The target is a STAS domain-containing protein from Schumannella, and the sequence used here may be just one domain of it.

Target sequence: MPVSLLTAPVTSTAPLAVDLEVDGALDAAAVLRLRRDVVASQVDGPAIVLVDVTGVDRVTASGIAGLLELLRIARSAGGELRVVGESAGLATARAALQLTTVVAVYRGRAHALAGIA

The site combines a helical surface, where charged side chains border a hydrophobic patch, with neighbouring loops that offer backbone groups for hydrogen bonding. The binder is an antibody Fv with a heavy chain (HC) and a light chain (LC).

Starting design: VH: DVQLQESGPSLVKPSQTLSLTCSVTGDSIRRNRWSWIRKFPGNRLEYMGFVSYNGDIYYNPSLKSRISITRDTSKNQYYLDLNSVTTEDTATYYCANGGGSYWGQGTLVTVSA VL: DIVLTQSPATLSVTPGNSVSLSCRASQSISSFVHWYQQKSHESPRLLIKYADYLASGIPSRFSGSGSGTDFTLSINSVETEDFGMYFCQQVYSNPWTFGGGTKLEIK

The two are predicted to dock like this:
């Protein structure tokens, strides 16, 4: 039995958090790489996926659409996906596409986890 | 290693309640989504519903108010109650986690007079 | 409800040959399909998640593809332990539904 799972979870009612990051472009290629990690994170049960975009300098429409699909994957498994960090590229896309009405964006990891448990 | 085992009666009379237990070992029931699936004669599978890690519940609309899924975290078990059964509820019942990675062995429940 | 139609209903194959099993959805479900194997007297075994993600412990001769309405499970060089039933499941829209199954049998 895994040691970290046998000793009672840090938050007994919360799923595990999984930290992923994107640097450079948030585009279709980045989403394909993230997709494998998002699916893998849900294998043993629901997980809260935190996507750190602090290092993102460019966002494409296909990147945003892909991120929404990753959110749907996490939710279909009983988890969640949240975006962490701020970047000039993401802020522009958020304004144009109203990203905050679909995907929640948080300043940091602690803020992203504060309503979960 | 996560393991699931169904238990309960193999024979239930029409109009009664079918009650099954799923016992989970190898992980805490509080960390997953837990579901019930049944397989009818003729290989048709039906997703019945789930209880999530935070206690949220989903029921297949085809089962409407007949179904109840509950859990007992102190016993690491979750339960299926299906009310007002008919012979059409005869099936093999499986417990499984919501993602489908872990399944019980299944238990055949026959509904007959 | 989203209907999944699996074809063929039965597929006979000589071990060593490759096969493809079809699952067609009544509406687009993006890539939100899982594939299961079920042998006689066993519970379902998850093979593929989300159209193309091979589940842990599943041999690489299994693969999945497709998006939208048409999905394929491929088995490269079928082995004797592969015979049994195969089901697809959509996880796009509630209620989640399964296909009617394809029986893979020895030729």
């Amino acid at each position: 039995m895994p040691v970290s799972l046998l000793t009672a979870p840090v938050t007994s009612t919360a799923p595990l958090a999984v930290d992923l990051e994107v640097d450079g472009a948030l585009d279709a290629a980045a989403v394909l790489r993230l997709r494998r990690d998002v699916v893998a994170s849900q294998v043993d049960g629901p997980a809260i996926v935190l996507v750190d975009v602090t290092g993102v300098d460019r966002v494409t429409a296909s990147g945003i659409a892909g991120l929404l699909e990753l959110l749907r994957i996490a939710r279909s498994a009983g988890g969640e996906l949240r975006v962490v960090g701020e970047s000039a590229g993401l802020a522009t896309a958020r304004a144009a596409l109203q990203l905050t009405t679909v995907v929640a964006v948080y300043r940091g990891r602690a803020h992203a986890l504060a309503g979960i448990a | 290693d996560v393991q699931l085992q169904e238990s309960g009666p193999s024979l239930v009379k029409p109009s009664q309640t079918l009650s099954l237990t799923c016992s989970v070992t190898g992980d805490s029931i509080r960390r997953n989504r837990w579901s019930w699936i049944r397989k009818f004669p003729g290989n048709r599978l039906e997703y019945m519903g789930f209880v999530s890690y935070n206690g949220d519940i989903y029921y297949n609309p085809s089962l409407k108010s007949r179904i109840s899924i509950t859990r007992d975290t102190s016993k690491n078990q979750y339960y299926l109650d299906l009310n007002s059964v008919t012979t059409e509820d005869t099936a093999t019942y499986y417990c499984a986690n919501g993602g489908g990675s872990y399944w019980g062995q299944g238990t055949l429940v026959t509904v007959s007079a | 409800d989203i209907v999944l139609t699996q074809s063929p209903a039965t597929l006979s194959v000589t071990p060593g040959n490759s096969v493809s099993l079809s699952c067609r959805a009544s509406q687009s479900i993006s890539s939100f399909v899982h594939w299961y194997q079920q042998k006689s007297h066993e519970s379902p075994r998850l093979l593929i998640k989300y159209a193309d993600y091979l589940a842990s412990g599943i041999p690489s001769r299994f693969s999945g593809s497709g998006s939208g309405t048409d999905f394929t499970l491929s088995i490269n060089s079928v082995e004797t332990e592969d015979f049994g039933m195969y089901f697809c499941q959509q996880v796009y829209s509630n209620p989640w539904t399964f296909g009617g199954g394809t029986k893979l049998e020895i030729k």

Binder residues always carry HC or LC, and unlabelled residues belong to the target. Numbering runs sequentially along each chain and follows no antibody scheme. All structures and binding outcomes are computed predictions, untested by experiment.

Initially, the light chain covers the helices around Arg35, Val39 and Ile73, while the heavy chain meets the loops around Pro15, Asp44 and Pro46. Each candidate is made from, and compared with, the best design so far, called the baseline.

The first candidate combines HC p.Tyr53Lys with LC p.Tyr92Leu and is predicted to bind far worse. In the baseline, HC Tyr53 rests against Pro15 and Pro46, and LC Tyr92 lies along Arg72. Flat rings suit both proline and arginine, so their removal may be costly, but the candidate has no reliable pose to confirm this.

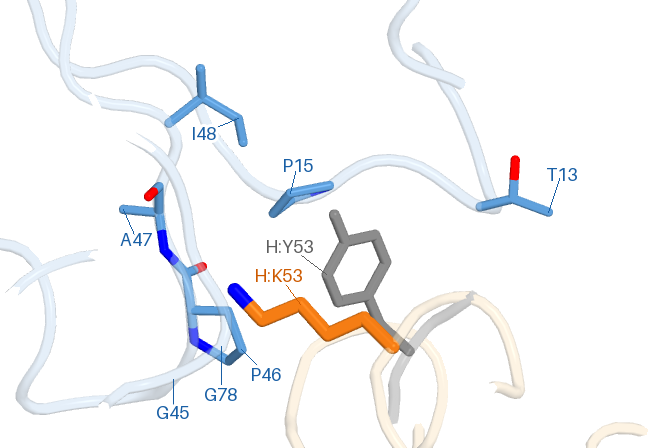
HC p.Tyr53Lys overlaid on the baseline pose near Pro15 and Pro46, with the old side chain gray, the new one orange and target residues blue. In every panel, a dashed line is a polar contact in that particular model; some don't hold up in repeat predictions, and the text doesn't count them.

With HC p.Arg31Phe, HC p.Tyr102Ile and LC p.Tyr50Ile, the modelled interface deteriorates sharply. HC Arg31 only grazes the target, but HC Tyr102 hydrogen-bonds to Asp44, and LC Tyr50 covers Val39 and Ile73 while bonding to Ser76 and the Ile73 backbone. Isoleucine offers neither ring nor hydroxyl, a plausible problem, although the new complex cannot be placed with confidence.

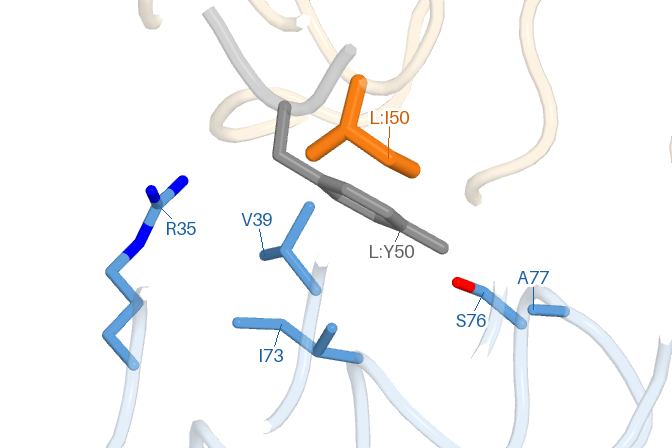
LC p.Tyr50Ile beside Val39, Ile73 and Ser76.

A candidate carrying HC p.Tyr53Ile, LC p.Ser31Ile and LC p.Tyr50Phe is far inferior by the score. Its pose is uncertain. Chemically, it gives up the ring beside the prolines, the LC Ser31 hydroxyl that bonds to Arg35 and Glu69, and the LC Tyr50 hydroxyl. Any of these could matter.

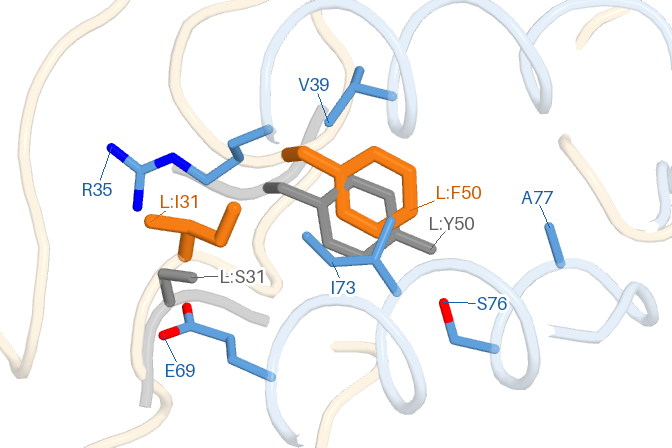
LC p.Tyr50Phe and LC p.Ser31Ile with Arg35, Glu69, Ile73 and Ser76.

Pairing HC p.Gly26Leu with HC p.Arg31Ile has a strongly negative predicted effect. HC Gly26 has no stable target contact, HC Arg31 merely brushes Ala14, Leu16 and Pro46, and no dependable pose emerges. The contacts do not explain this result.

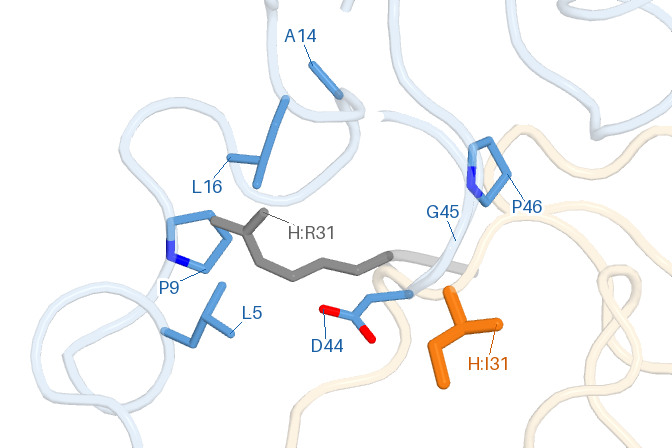
HC p.Arg31Ile overlaid on the baseline pose near Ala14, Leu16 and Pro46.

The candidate with HC p.Tyr53Trp and HC p.Ser101Asn is predicted to bind better. HC Trp53 keeps both proline contacts, reaches Ile48 and Ile116, and hydrogen-bonds to the Gly78 backbone. An indole offers a wider hydrophobic face plus an NH donor, which seems to suit this spot. HC Asn101 bonds to the Val43 backbone as serine did. Neither edit is tested alone, and both enter the baseline.

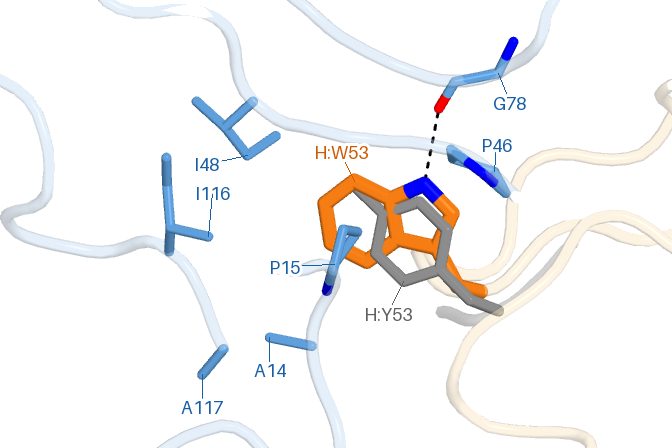
HC p.Tyr53Trp among Pro15, Pro46, Ile48, Gly78 and Ile116.

Next, HC p.Tyr102Asn with LC p.Ser30Lys underperforms in silico. The old side chains hydrogen-bond to Asp44 and Glu69 respectively, whereas neither replacement holds a contact, and HC Trp53 loses Ile116. Notice that placing lysine near a glutamate does not guarantee a salt bridge.

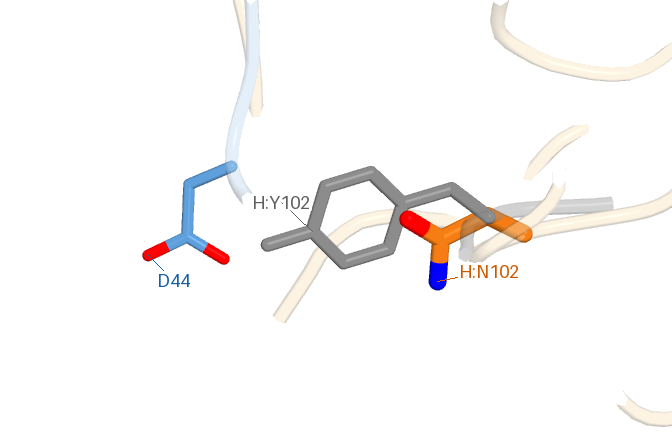
HC p.Tyr102Asn beside Asp44.

Together, HC p.Arg30His, HC p.Ser52Arg and HC p.Tyr102Asn give a candidate predicted to bind much worse. HC His30 still touches Thr13. HC Arg52 gains a salt bridge to Glu80 and bonds to the Gly78 and Gly79 backbone, yet Asp44 loses its bonds from HC positions 32 and 102. New polar contacts apparently need not compensate for disruption elsewhere.

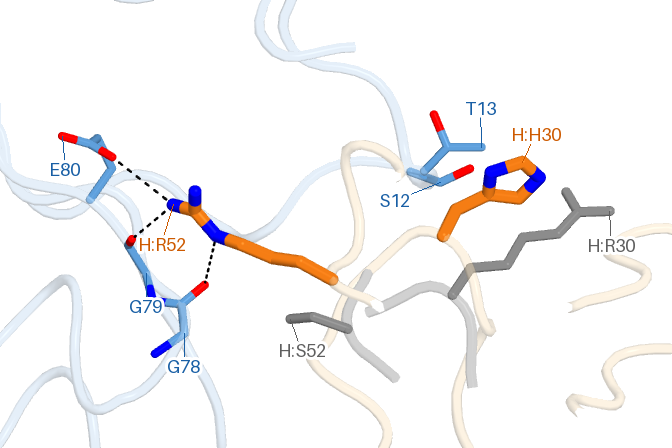
HC p.Ser52Arg and HC p.Arg30His with Thr13, Gly78, Gly79 and Glu80.

HC p.Arg31Lys with HC p.Asn97Asp is about level by the score, so the baseline stays. HC position 31 shifts from Ser12 to Thr13, and HC position 97 loses a faint contact with Val43. The bonds from HC Asn32 and HC Tyr102 to Asp44 also vanish, so their loss alone probably cannot explain the previous result.

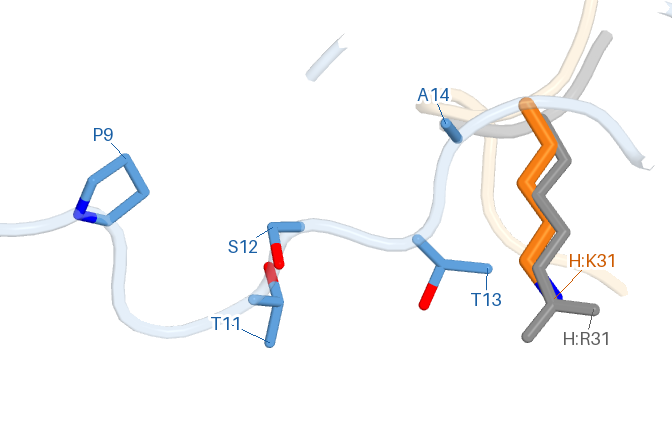
HC p.Arg31Lys near Ser12 and Thr13.

With HC p.Asn32Lys and HC p.Ser52Pro, the modelled interface deteriorates greatly. In the baseline, HC Asn32 bonds to the Asp44 backbone and leans on Pro46, while HC Ser52 skims Gly78. Lysine may be too long and proline may distort its loop, but without a trustworthy pose these remain guesses.

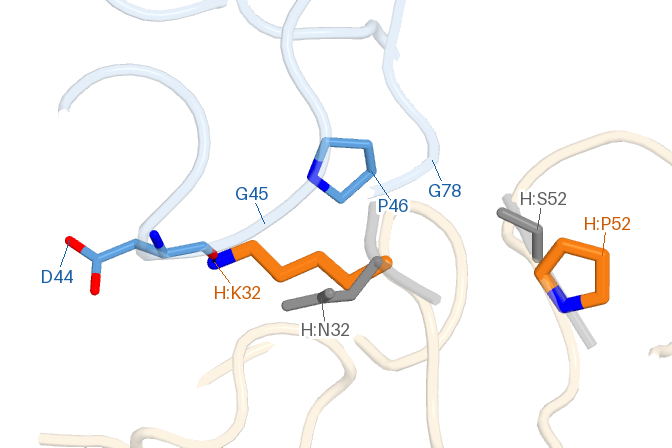
HC p.Asn32Lys and HC p.Ser52Pro with Asp44, Pro46 and Gly78.

The combination of HC p.Arg30Ser, HC p.Asn32Met and LC p.Phe32Met is inferior by the score. HC Ser30 retains Thr13. HC Met32 touches Gly45 and Pro46 but lacks the amide's bond to Asp44, and HC Tyr102 loses its bond there too. LC Met32 keeps Arg72 and Ile73 but drops Glu69. Flexible methionines may be imperfect substitutes for an amide and a ring.

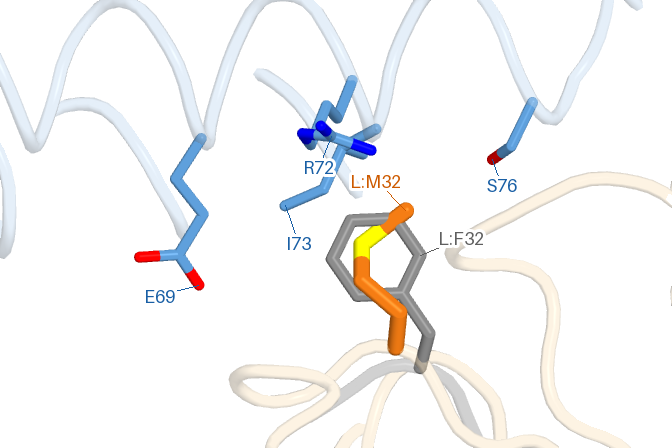
LC p.Phe32Met beside Glu69, Arg72 and Ile73.

For HC p.Arg33Gln, HC p.Gly99Val and LC p.Tyr53Phe, the predicted effect is positive. HC position 33 trades a bond to the Ser76 backbone for contact with Gly78. HC Val99 reaches Gly45 and Ala77, perhaps filling space that glycine left empty. LC Phe53 gives up Arg36 but keeps nonpolar Val39 and Ala40. Elsewhere, HC Asn97 and LC Lys49 gain bonds to the backbones of Asp44 and Gln42 respectively, while HC Trp53 loses Pro46. Credit cannot be divided, and all three edits join the baseline.

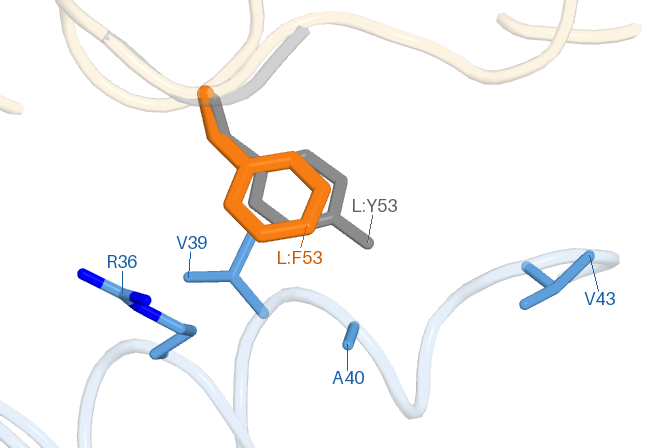
LC p.Tyr53Phe with Arg36, Val39 and Ala40.

A candidate with HC p.Arg30Asn and LC p.Trp96His outperforms that baseline in silico. HC Asn30 keeps Thr13 and adds a backbone-to-backbone bond with Ala14, which suggests a change in how the loop sits. LC His96 touches Ser76 as tryptophan did. HC Val2 now meets Asp44, LC Phe32 meets Ser76 and LC Tyr50 meets Gln42, although HC Val99 leaves Ala77. Both edits are carried forward.

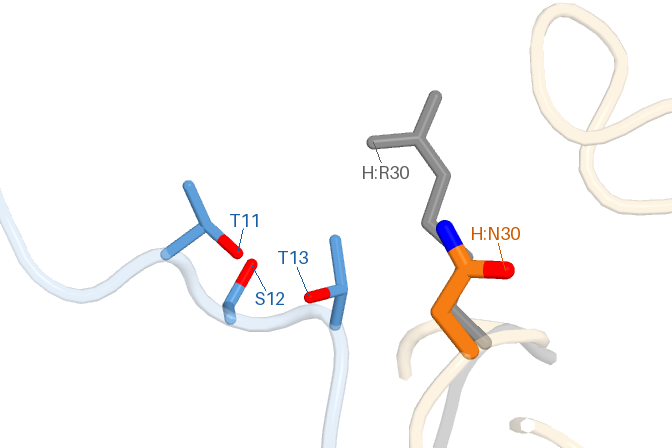
HC p.Arg30Asn near Thr11, Ser12 and Thr13.

HC p.Gly98Arg with LC p.Phe53Leu is predicted to bind far worse. HC Arg98 gains a bond to the Ser76 backbone, and LC Leu53 exchanges Ala40 for Arg35. Meanwhile HC Asn32 loses Asp44 and Pro46, and HC Val2 loses Asp44. Bulk in place of glycine may displace the heavy chain from this loop.

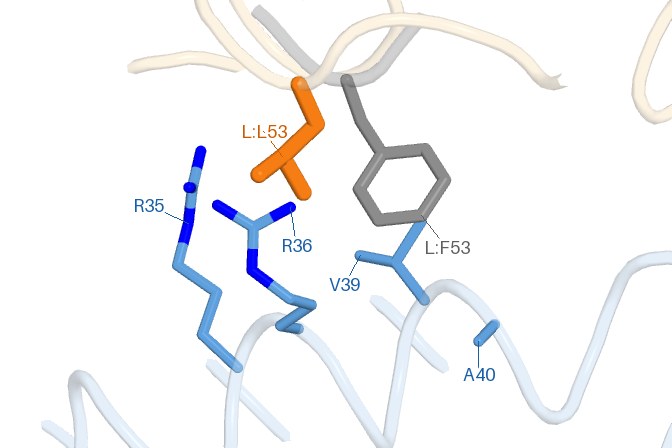
LC p.Phe53Leu beside Arg35, Val39 and Ala40.

The predicted effect of HC p.Asn30Glu and HC p.Tyr102Asp is negative. HC Glu30 keeps Thr13 but not the Ala14 bond. HC Asp102 has no lasting contact, and HC Val2 and HC Asn97 also lose their hold on Asp44. Repulsion between the aspartates may contribute, although neutral asparagine also loses contact here, so the missing tyrosine is the simpler explanation.

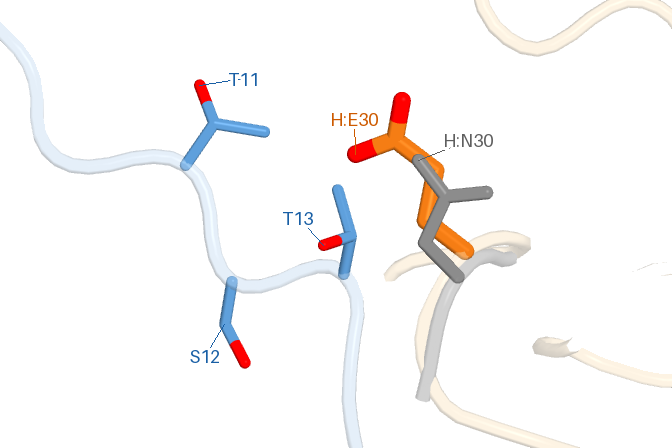
HC p.Asn30Glu near Ser12 and Thr13.

Combining LC p.Tyr50His, LC p.Phe53Asn and LC p.Tyr92Ala makes the modelled interface deteriorate severely. LC His50 still covers Val39 and Ile73 but loses the bonds to Gln42, Ser76 and the Ile73 backbone. LC Asn53 loses Ala40, and LC Ala92 hardly reaches Arg72. The smaller side chains seem unable to span the helical surface.

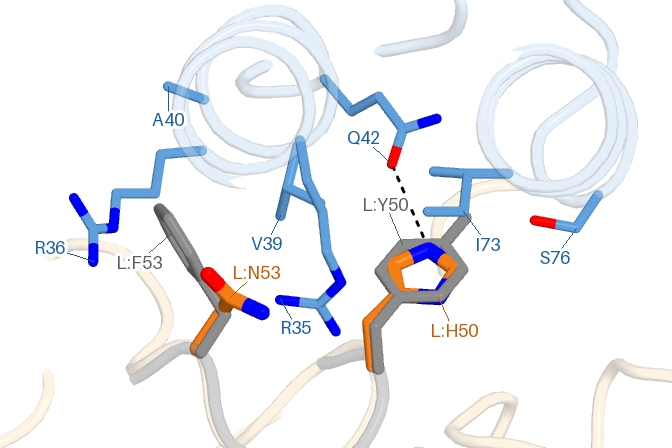
LC p.Tyr50His and LC p.Phe53Asn with Val39, Ala40, Gln42, Ile73 and Ser76.

The candidate bearing HC p.Ser52Tyr, HC p.Asn97Gly and HC p.Tyr102Val underperforms heavily in silico. HC Tyr52 lies against Gly78 and bonds to the Arg75 backbone, but HC Gln33 loses Gly78 and HC Trp53 loses Ile48, possibly through crowding. Asp44 also loses its partners at HC positions 2, 97 and 102.

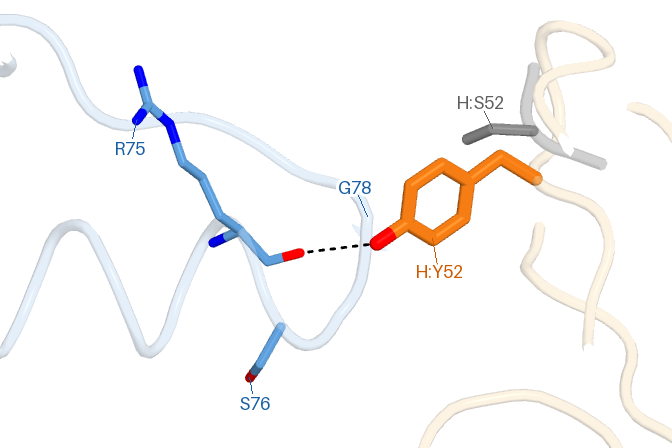
HC p.Ser52Tyr beside Arg75, Ser76 and Gly78.

With HC p.Asn30Phe, LC p.Phe53Tyr and LC p.Val91Thr, the design is far inferior by the score. LC Tyr53 adds contact with Val43, but HC Phe30 lacks the Ala14 bond, LC positions 91 and 32 come away from Ser76, and HC Val2 and HC Asn97 release Asp44. These scattered losses may add up.

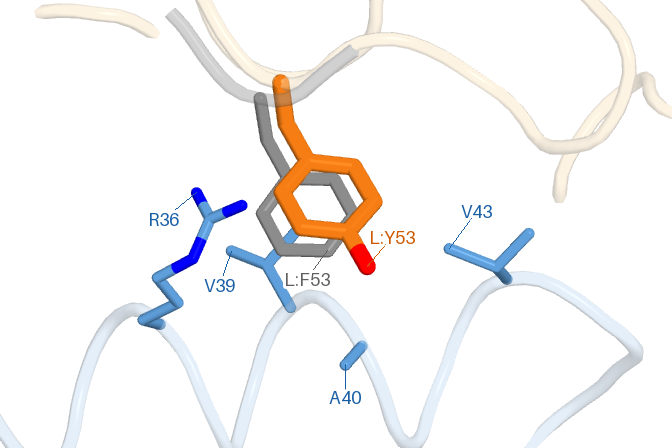
LC p.Phe53Tyr with Val39, Ala40 and Val43.

HC p.Gly98Val, LC p.Phe32Asp and LC p.Val91Asp yield a candidate predicted to bind much worse. LC Asp32 forms a salt bridge with Arg72 but sits near the like-charged Glu69 and gives up the ring's broad contact. LC Asp91 and HC Val98 only graze Ser76, and HC Trp53 loses Ile48 and Ile116. A surface of mixed charge appears to suit a neutral ring better than a carboxylate.

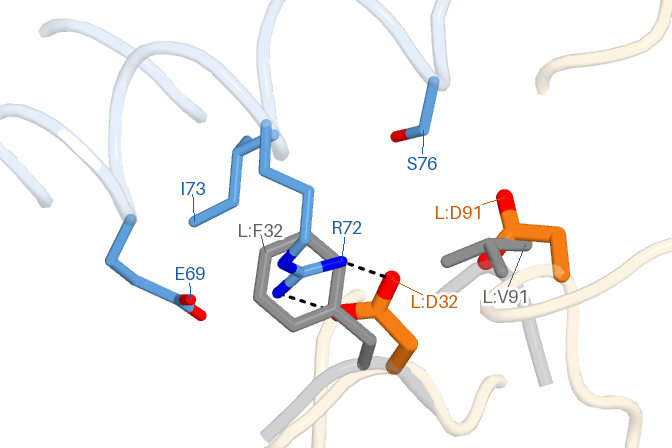
LC p.Phe32Asp and LC p.Val91Asp with Glu69, Arg72, Ile73 and Ser76.

The best design overall carries HC p.Arg30Asn, HC p.Arg33Gln, HC p.Tyr53Trp, HC p.Gly99Val, HC p.Ser101Asn, LC p.Tyr53Phe and LC p.Trp96His. It is predicted to bind far better than the start, and its interface is modelled with confidence.

Final design: VH: DVQLQESGPSLVKPSQTLSLTCSVTGDSINRNQWSWIRKFPGNRLEYMGFVSWNGDIYYNPSLKSRISITRDTSKNQYYLDLNSVTTEDTATYYCANGVGNYWGQGTLVTVSA VL: DIVLTQSPATLSVTPGNSVSLSCRASQSISSFVHWYQQKSHESPRLLIKYADFLASGIPSRFSGSGSGTDFTLSINSVETEDFGMYFCQQVYSNPHTFGGGTKLEIK

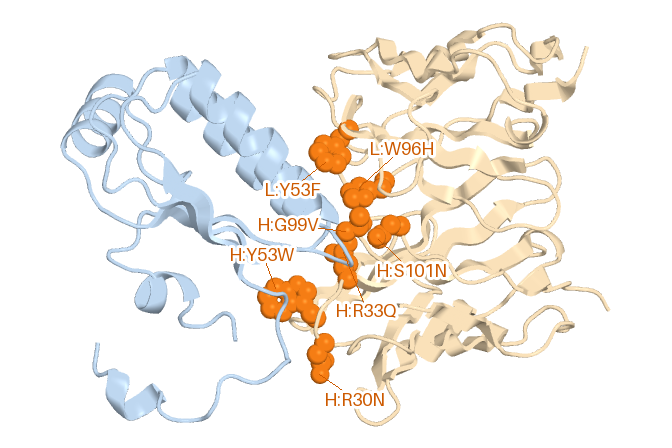
The final complex, with the target pale blue, the binder pale orange and side chains that differ from the start as orange spheres.

Because the edits always come in groups, what this target wants at any single position is an inference. On the helices, the predictions favor aromatic side chains: LC Tyr50 over Val39 and Ile73 with its hydroxyl available for bonding, LC Phe53 on Val39 and Ala40, and LC Phe32 and LC Tyr92 along Arg72. Around them, LC Ser30 bonds to Glu69, LC Ser31 and LC Asp52 engage Arg35, and LC Val91 and LC His96 rest against Ser76.

On the loops, they favor a large ring at HC Trp53, reaching Pro15, Ile48 and Ile116, and a compact hydrophobe at HC Val99. Asparagines at HC positions 30, 32, 97 and 101 bond to the target backbone, HC Gln33 covers Gly78, and HC Tyr102 holds Asp44.

The predictions disfavor combinations that strip the light chain's rings from Val39 or Arg72, replace HC Tyr102 or HC Asn32, add bulk at HC Ser52 or HC Gly98, or put acids at HC position 102 or LC position 32. They also give little reward to a new salt bridge that comes at the expense of the surrounding fit.